# Shaping an antibody against a MoaD/ThiS family protein

The target was a MoaD/ThiS family protein, or possibly one domain of it, and the binder was an antibody Fv.

Target sequence: MRVTARYYNFFSTVTGKLSEQVDGKGKVTVRDLIERQVRRYGFKFRDLCFIRPIYSEKDYINICINTLDLNDRRKFPDGLDTSLSDGDTVSFGPVGGAA

Starting binder: VH: EVQLVESGGGLVQPGGSLRLSCAASGFTISSFYIHWVRQAPGKGLEWVASIRTDIGVTSYADSVKGRFTISADTSKNTAYLQMNSLRAEDTAVYYCARDRFTLDYSRKLLLLYSMAYWGQGTLVTVSS VL: DIQMTQSPSSLSASVGDRVTITCRASQSISSDLAWYQQKPGKAPKLLIYSASKLQSGVPSRFSGSRSGTDFTLTISSLQPEDFATYYCQQDKFFPFTFGQGTKVEIK

A model of the two together, with the target as the first chain:
Amino acid sequence: MRVTARYYNFFSTVTGKLSEQVDGKGKVTVRDLIERQVRRYGFKFRDLCFIRPIYSEKDYINICINTLDLNDRRKFPDGLDTSLSDGDTVSFGPVGGAA
Amino acid sequence: EVQLVESGGGLVQPGGSLRLSCAASGFTISSFYIHWVRQAPGKGLEWVASIRTDIGVTSYADSVKGRFTISADTSKNTAYLQMNSLRAEDTAVYYCARDRFTLDYSRKLLLLYSMAYWGQGTLVTVSS
Amino acid sequence: DIQMTQSPSSLSASVGDRVTITCRASQSISSDLAWYQQKPGKAPKLLIYSASKLQSGVPSRFSGSRSGTDFTLTISSLQPEDFATYYCQQDKFFPFTFGQGTKVEIK
Repeated sequence: MRVTARYYNFFSTVTGKLSEQVDGKGKVTVRDLIERQVRRYGFKFRDLCFIRPIYSEKDYINICINTLDLNDRRKFPDGLDTSLSDGDTVSFGPVGGAA
Repeated sequence: EVQLVESGGGLVQPGGSLRLSCAASGFTISSFYIHWVRQAPGKGLEWVASIRTDIGVTSYADSVKGRFTISADTSKNTAYLQMNSLRAEDTAVYYCARDRFTLDYSRKLLLLYSMAYWGQGTLVTVSS
Repeated sequence: DIQMTQSPSSLSASVGDRVTITCRASQSISSDLAWYQQKPGKAPKLLIYSASKLQSGVPSRFSGSRSGTDFTLTISSLQPEDFATYYCQQDKFFPFTFGQGTKVEIK
């Protein structure tokens, strides 16, 4: 399975890229993808995925799958454990820092 | 004002246990990395462990994996280092530290992770 | 694990001298490097973060720079209060690693 990772805002600074192809064997979840990218780009990649609650009292996951917000529990009841499909685009940081 | 105060150090025999505390004030511990860094007498700094409770991250130096456990109690705003199976080479001053993280409207958010706030340390001596 | 190799281990300099301390990372850490000052019996104090950015309250005679995996701390005009041990530290990957330290002696 192959997905496209797209990097916005500070994600592009941390990775040095606007996008890249990521290949996976078998089932790959959003959590698995994050852990892979943390091993490659460092711990700050994980921190950017989780907006700290300075402007909001809620934790927020700054990730979209095919333009759909991962925080939408109706569409993504499994959250970070959502399985990725071949051809998915996973956008990291599509929402700016302000709530 | 951000403050960190370590406690729980002391003299312990090899194979023994101690629990260190890092009491935090001026901020809520859950959203920050809290680190333990140690320094053996006359030696350099060694990172030991880190925790950030809101996302469930813990990390350990290889030298302490399986023997030390970092944890936090957010209701007490305190981090802990449980040290088991202590060895002579664990003798050190143990510091707790917090990252410099603050939300900044500029693009500098990532640049604030360095350890800007330190406690004064607590001495652990492992000796027969 | 990323090894941080710091040099020199110690140096002796006069007040007013330009002092340079170097730190080399064993692999790329981008600019994720901090410099700390430690005086005897005290906790470390953050001087420089992100390789080149000055921490609040630190005198402007301190500066940091990066060339690839080589990092430099410079004190442009050494003062008596700059007698201390200096450490670099990478904060890109766990485990975090420190250089072995550079003791600066004022002569």

The site comprised helical residues around Phe10 and from Val38 to Phe50, together with a loop containing Ile51 and Arg52. Below, H: and L: mark the binder's heavy and light chains, each numbered sequentially, and unprefixed residues belong to the target.

All structures and binding changes here were computational predictions, not observations. Each trial applied two swaps to the parent, the best design up to that point. The starting binder could not be placed reliably on the target.

## Trial 1

The swaps were H:arginine 107 to leucine and L:lysine 92 to leucine, neither with known contacts. Predicted binding was reduced. The variant's position was also uncertain, leaving no contacts to explain the result.

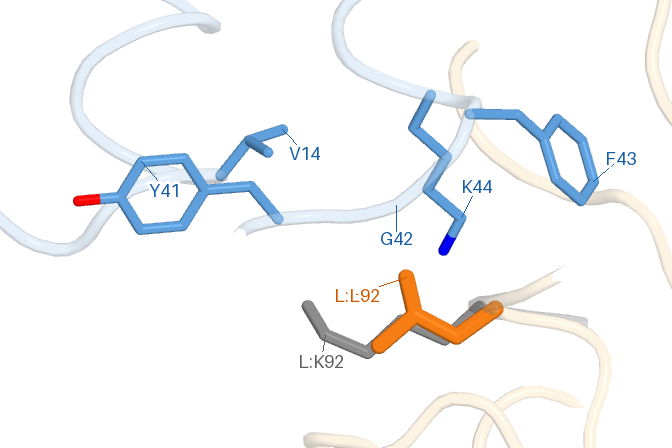
L:lysine 92 to leucine near Tyr41, Phe43 and Lys44, with the old side chain gray, the new one orange and target residues blue. The close-ups each come from a single predicted structure, whose polar contacts are dashed; some don't hold up in repeat predictions, and the text doesn't count them.

## Trial 2

This trial changed H:serine 31 to lysine and L:phenylalanine 93 to proline, again with no contacts to go on. The likely effect, by prediction, was weaker binding. No dependable complex emerged to show why.

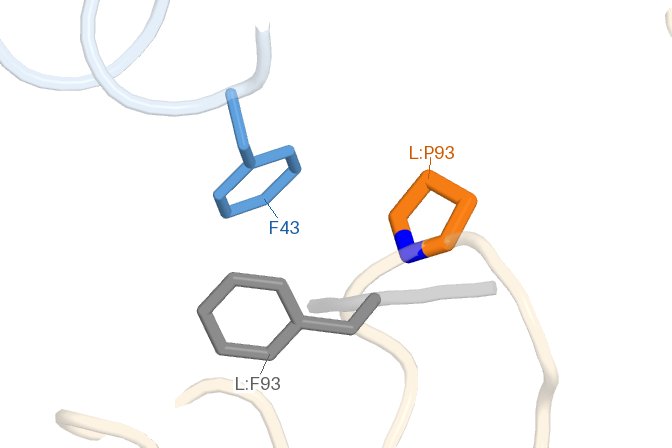
L:phenylalanine 93 to proline near Phe43, with the old binder overlaid on the new pose.

## Trial 3

Both swaps fell in CDR-H3, whose contacts were unknown: H:leucine 103 to isoleucine and H:tyrosine 113 to histidine. With them, the complex was expected to be less stable. Docking remained unresolved, as did the cause.

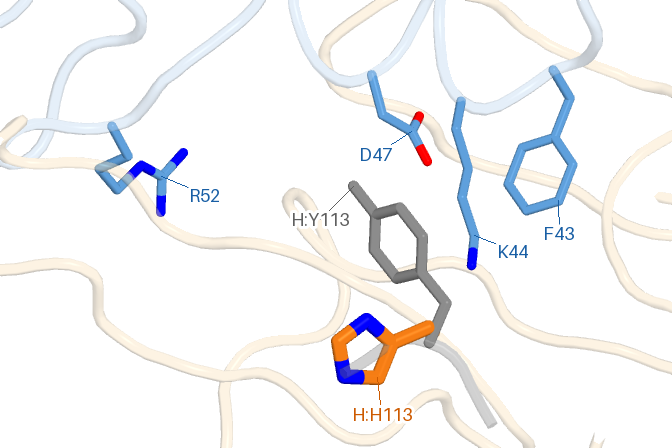
H:tyrosine 113 to histidine near Phe43, Lys44 and Asp47.

## Trial 4

Two arginines without established partners were replaced: H:arginine 52 to glycine and H:arginine 107 to phenylalanine. Computed affinity decreased. Shedding these positive charges did not settle the binder onto the target.

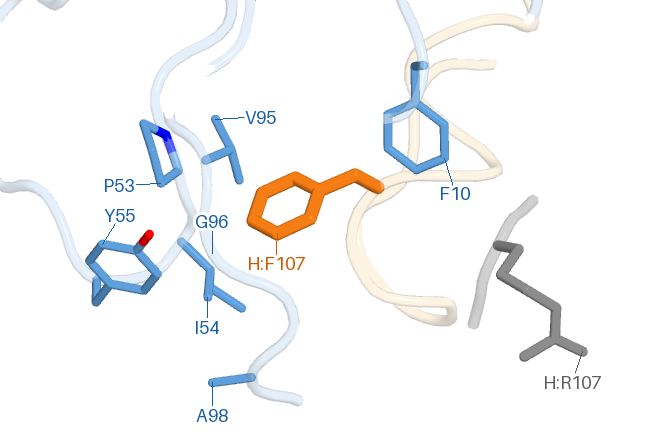
H:arginine 107 to phenylalanine near Phe10, Pro53 and Ile54, with the old binder overlaid on the new pose.

## Trial 5

Still without known contacts, the parent received H:arginine 52 to leucine and L:phenylalanine 96 to leucine. Predicted binding improved greatly, and this variant became the parent.

A well-defined complex appeared, with H:Leu52 grazing Asp47 and L:Leu96 resting against Phe43. A neutral, hydrophobic side chain may have suited the arginine-rich site, or the smaller L:Leu96 may have made room for Phe43. Neither swap was tested alone.

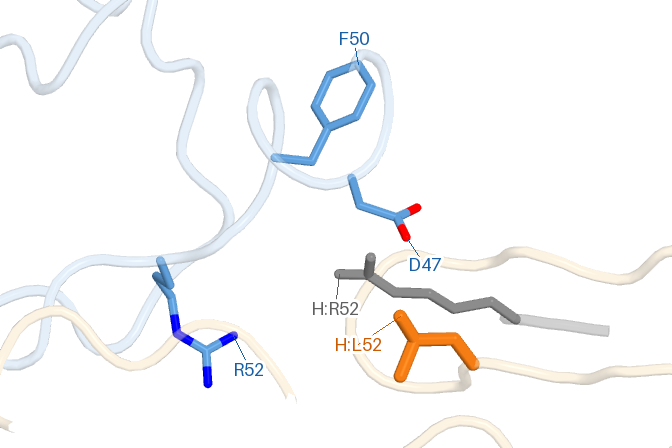
H:arginine 52 to leucine near Asp47, Phe50 and Arg52.

## Trial 6

The swaps were H:valine 57 to arginine and L:phenylalanine 94 to leucine. The valine had leaned on Arg46, and the phenylalanine on Phe43. Modelled binding got weaker.

Both contacts survived, but H:Arg57 brought positive charge close to Arg46, which lost its hydrogen bond with H:Tyr33. Repulsion plausibly outweighed the new contacts that H:Asp54 and H:Ile55 made with the target loop.

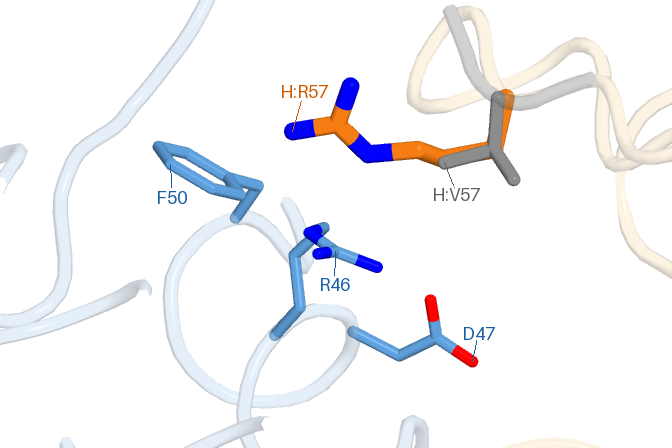
H:valine 57 to arginine beside Arg46, Asp47 and Phe50.

## Trial 7

Next came L:aspartate 32 to serine and L:lysine 92 to arginine. The aspartate had formed a salt bridge with Lys44. The lysine had lain against Tyr41 and hydrogen-bonded to the backbones of Tyr41 and Phe43.

The complex was predicted to be far less stable, and its arrangement became uncertain. Serine could not supply the charge that paired with Lys44, a likely cause, though the bulkier arginine may have contributed.

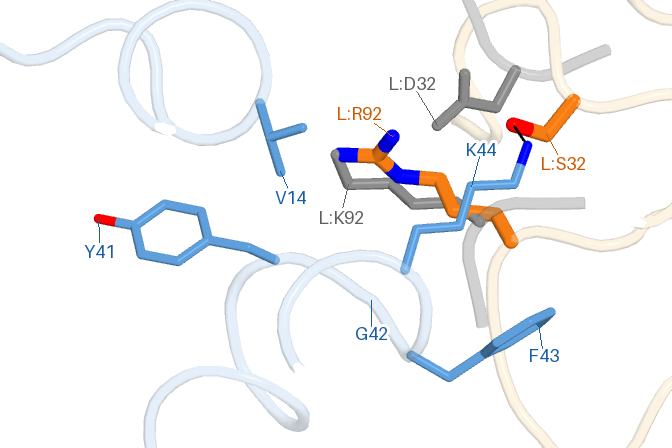
L:lysine 92 to arginine and L:aspartate 32 to serine near Tyr41, Phe43 and Lys44.

## Trial 8

This trial combined L:aspartate 32 to threonine, at the Lys44 salt bridge, with L:phenylalanine 93 to serine, where the ring had covered Gly42. Predicted affinity decreased sharply, and the binder lost its defined position. Removing both a charge pair and a broad packing surface probably cost too much.

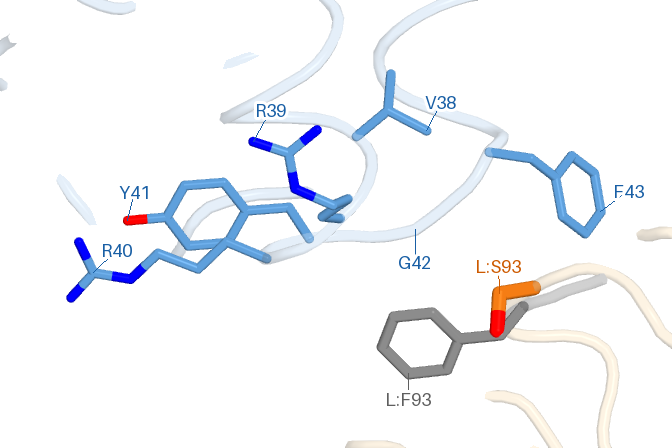
L:phenylalanine 93 to serine near Arg40, Tyr41 and Gly42, overlaid on the parent's pose.

## Trial 9

The swaps were H:leucine 109 to asparagine and L:aspartate 91 to leucine. The leucine had no lasting target contact, while the aspartate held Lys44 through a salt bridge and a backbone hydrogen bond. Computed binding improved greatly, and the variant became the parent.

H:Asn109 stayed clear of the target, and L:Leu91 only brushed Phe43. Elsewhere, H:Phe101 settled against Asp47 and Ile51, and H:Asp54 paired with Arg52, although H:Tyr33, H:Ile55 and H:Leu103 each gave up some packing. Lys44 still had L:Asp32, so a second acid was perhaps dispensable, and its removal may have allowed better seating.

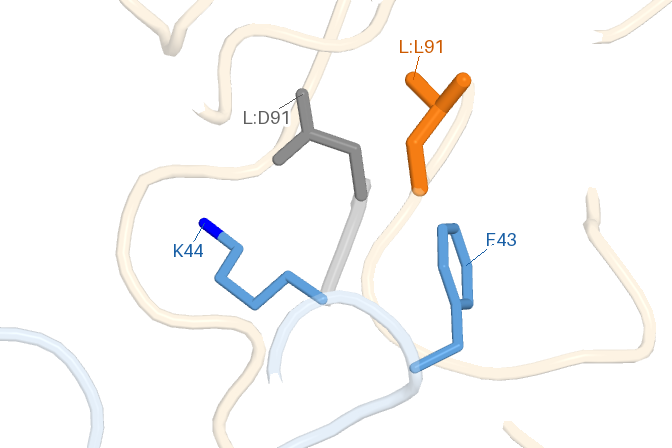
L:aspartate 91 to leucine beside Phe43 and Lys44.

## Trial 10

The parent received H:tyrosine 113 to proline and L:aspartate 32 to asparagine. The tyrosine had nestled against Phe43 and Lys44 and hydrogen-bonded to Asp47, while the aspartate paired with Lys44.

Binding was expected to get much weaker, and no reliable complex remained. Asparagine kept aspartate's shape without its charge, and proline offered neither an aromatic ring nor a hydroxyl. Either loss could have been responsible.

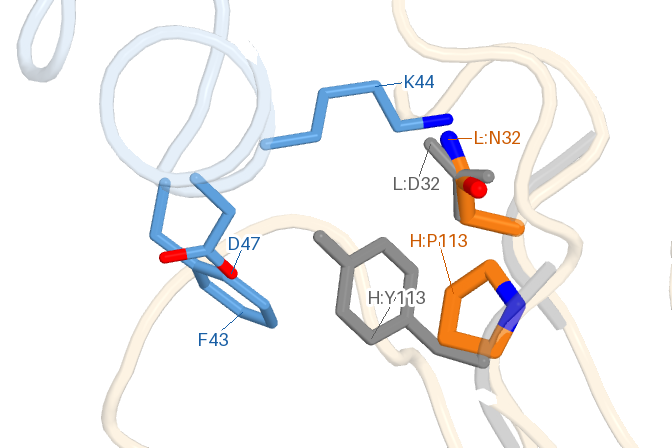
H:tyrosine 113 to proline and L:aspartate 32 to asparagine near Phe43, Lys44 and Asp47, overlaid on the parent's pose.

## Trial 11

The swaps were H:valine 57 to serine, which had touched Arg46, and H:phenylalanine 101 to leucine, which had spanned Asp47 and Ile51. The modelled complex was less stable.

Neither replacement kept a steady hold on the target, probably because both were too small. Some contacts formed elsewhere, but the H:Asp54 salt bridge, the H:Tyr33 bond to Arg46 and the H:Leu103 contact with Phe50 disappeared.

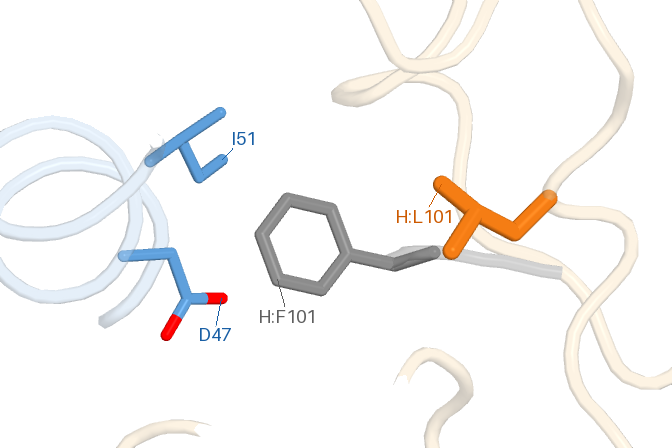
H:phenylalanine 101 to leucine near Asp47 and Ile51.

## Trial 12

This trial made H:leucine 110 to arginine and L:aspartate 32 to lysine. The leucine had sat against Phe10 and Ile51, and the aspartate had paired with Lys44. Predicted affinity fell steeply, and the docking became unreliable. Charge on a hydrophobic patch and a lysine facing Lys44 were both plausible causes.

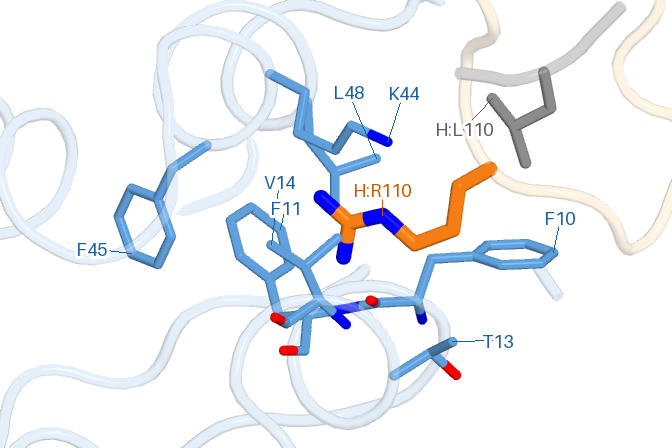
H:leucine 110 to arginine near Phe10, Lys44 and Leu48, overlaid on the parent's pose.

## Trial 13

The swaps were L:aspartate 32 to glutamate, opposite Lys44, and L:phenylalanine 93 to tyrosine, whose ring had covered Arg40, Tyr41 and Gly42. Predicted binding was essentially unchanged, so the parent stayed.

L:Glu32 kept the salt bridge, while L:Tyr93 still covered Gly42 and hydrogen-bonded to the Arg40 backbone. H:Leu111 traded packing against Lys44 for a backbone hydrogen bond. Preserving the acid and the ring apparently sufficed.

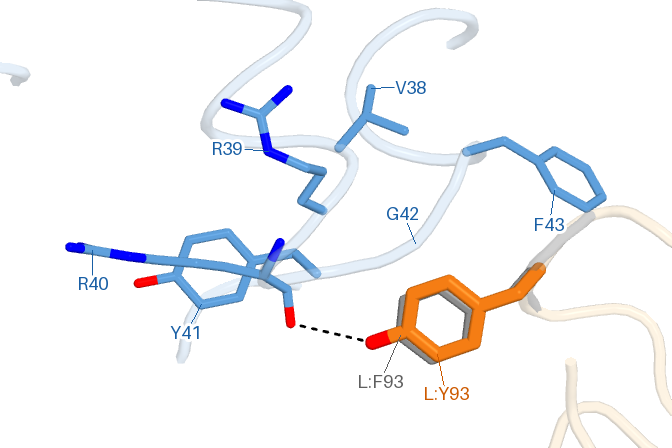
L:phenylalanine 93 to tyrosine near Arg40, Tyr41 and Gly42.

## Trial 14

Next were H:leucine 103 to glycine and L:aspartate 32 to isoleucine. The leucine had touched Phe50 and made a backbone-to-backbone hydrogen bond with Arg52, and the aspartate had bridged to Lys44.

Computed binding got much weaker, with no settled arrangement. Glycine removed packing and may have loosened the loop, while isoleucine probably left Lys44 without a countercharge.

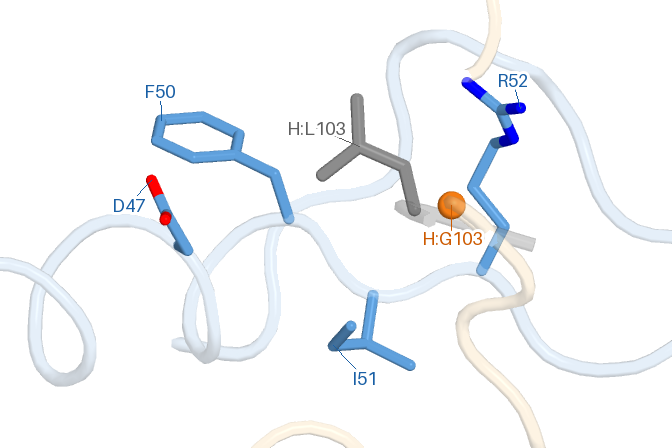
H:leucine 103 to glycine near Phe50, Ile51 and Arg52, overlaid on the parent's pose.

## Trial 15

This trial paired H:valine 57 to serine with L:leucine 91 to aspartate, the starting residue. The valine had contacted Arg46, and the leucine had skimmed Phe43. The complex was predicted to be far less stable.

L:Asp91 regained both bonds to Lys44, while H:Ser57 hardly reached Arg46. Despite some gains elsewhere, H:Phe101 left Asp47 and Ile51, and H:Tyr33 lost Arg46. The extra salt bridge seemed to accompany a poorer overall fit.

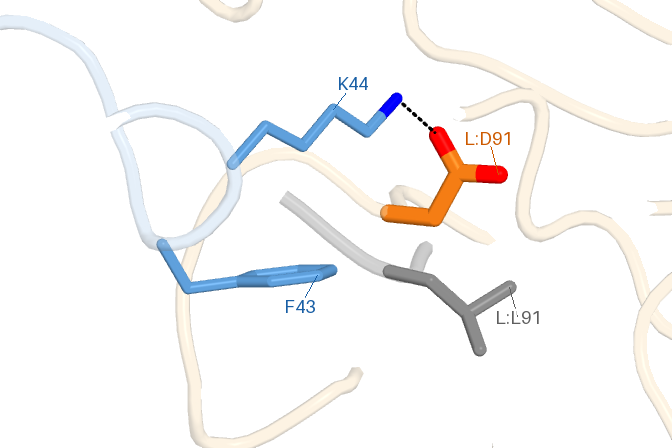
L:leucine 91 to aspartate beside Phe43 and Lys44.

## Trial 16

The swaps were H:leucine 103 to phenylalanine, which had engaged Phe50 and the Arg52 backbone, and L:leucine 91 to aspartate, at the edge of Phe43. Modelled affinity decreased greatly.

H:Phe103 found no stable contact, and H:Asp104 lost its salt bridge with Arg52. L:Asp91 again paired with Lys44, and H:Phe101 again lost its packing. That repetition suggested position 91 influenced how the heavy chain sat, though no trial isolated it.

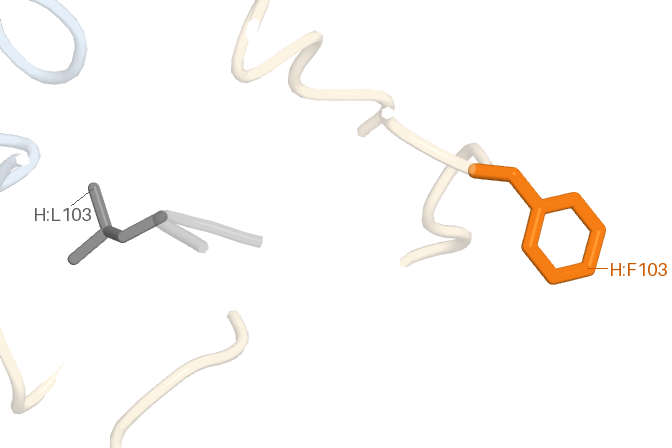
H:leucine 103 to phenylalanine, with the old binder overlaid on the new pose and no target residue close enough to draw.

## Trial 17

The parent received H:tyrosine 33 to aspartate and L:leucine 96 to methionine. The tyrosine had hydrogen-bonded to Arg46 and Asp47 and lain against the latter, while the leucine touched Phe43.

Predicted binding was greatly reduced, and the binder's placement became uncertain. The short aspartate probably lost those bonds and repelled Asp47, though methionine's share was unknown.

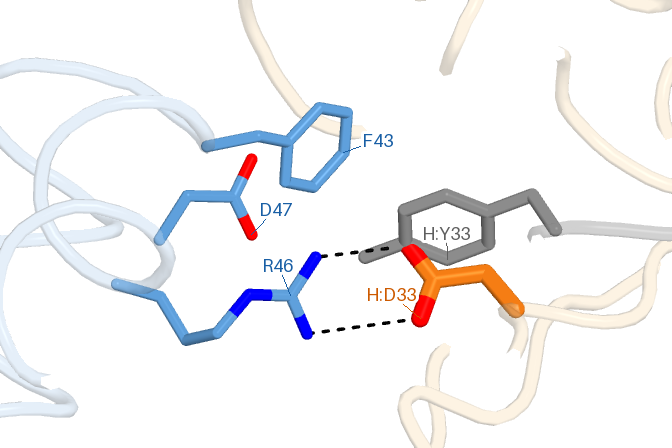
H:tyrosine 33 to aspartate near Phe43, Arg46 and Asp47.

## Trial 18

The swaps were H:isoleucine 55 to tyrosine, which had rested on Phe50, and H:tyrosine 113 to glutamine, which had engaged Phe43, Lys44 and Asp47. Binding was expected to get much weaker, and no trustworthy complex formed. The new tyrosine may have crowded Phe50, while glutamine lacked the old ring's packing surface.

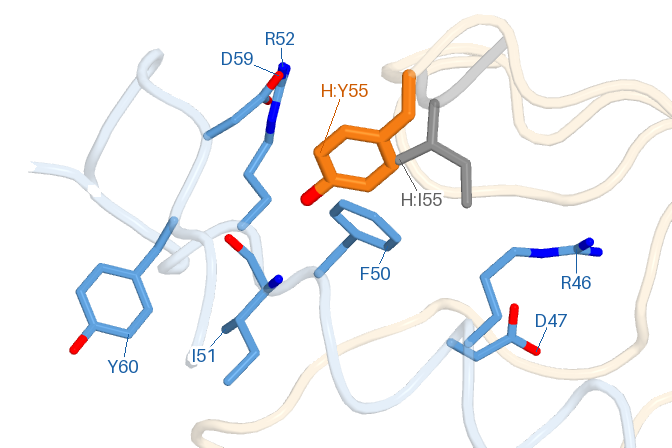
H:isoleucine 55 to tyrosine near Asp47, Phe50 and Arg52.

## The resulting design

The best design came from trial 9, with a confidently modelled interface and far better predicted binding than the start. It carried H:arginine 52 to leucine, L:phenylalanine 96 to leucine, H:leucine 109 to asparagine and L:aspartate 91 to leucine.

Final binder: VH: EVQLVESGGGLVQPGGSLRLSCAASGFTISSFYIHWVRQAPGKGLEWVASILTDIGVTSYADSVKGRFTISADTSKNTAYLQMNSLRAEDTAVYYCARDRFTLDYSRKNLLLYSMAYWGQGTLVTVSS VL: DIQMTQSPSSLSASVGDRVTITCRASQSISSDLAWYQQKPGKAPKLLIYSASKLQSGVPSRFSGSRSGTDFTLTISSLQPEDFATYYCQQLKFFPLTFGQGTKVEIK

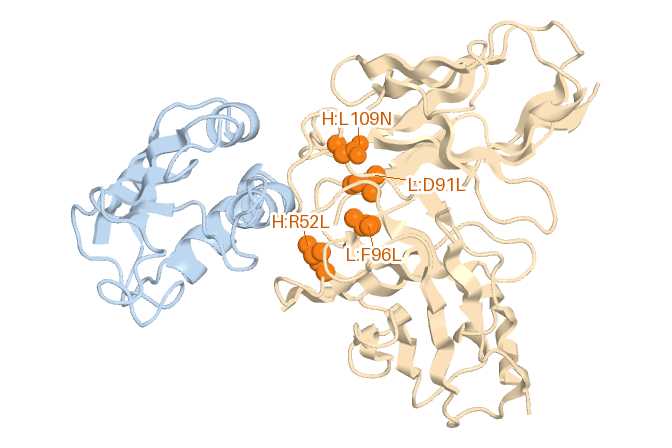
The whole final complex, with the target pale blue, the binder pale orange and side chains that differ from the start as orange spheres.

## What the target asks of a binder

Because swaps came in pairs, these preferences are inferences. The predictions favored one acid facing Lys44, either aspartate or glutamate at L:32, with leucine rather than a second acid at L:91. Around Phe43 they favored hydrophobic cover from L:Phe94 and L:Leu96, with an aromatic ring at L:93 over Gly42 and a backbone hydrogen bond from L:Lys92.

On the heavy chain, they favored H:Tyr33 and H:Tyr113, which combined packing with hydrogen bonds to Asp47. H:Ile55 and H:Leu103 covered Phe50, H:Phe101 and H:Tyr105 covered Ile51, H:Leu110 and H:Leu111 met Phe10, and H:Val57 met Arg46. Arg52 took salt bridges from H:Asp54 and H:Asp104, plus backbone hydrogen bonds from H:Leu103 and H:Tyr105. The best design also kept leucine at H:52.

The predictions argued against neutralizing L:32, placing positive charge beside Lys44, Arg46 or the Phe10 patch, replacing either Asp47-binding tyrosine, shrinking H:Phe101, or putting bulky rings against Phe50.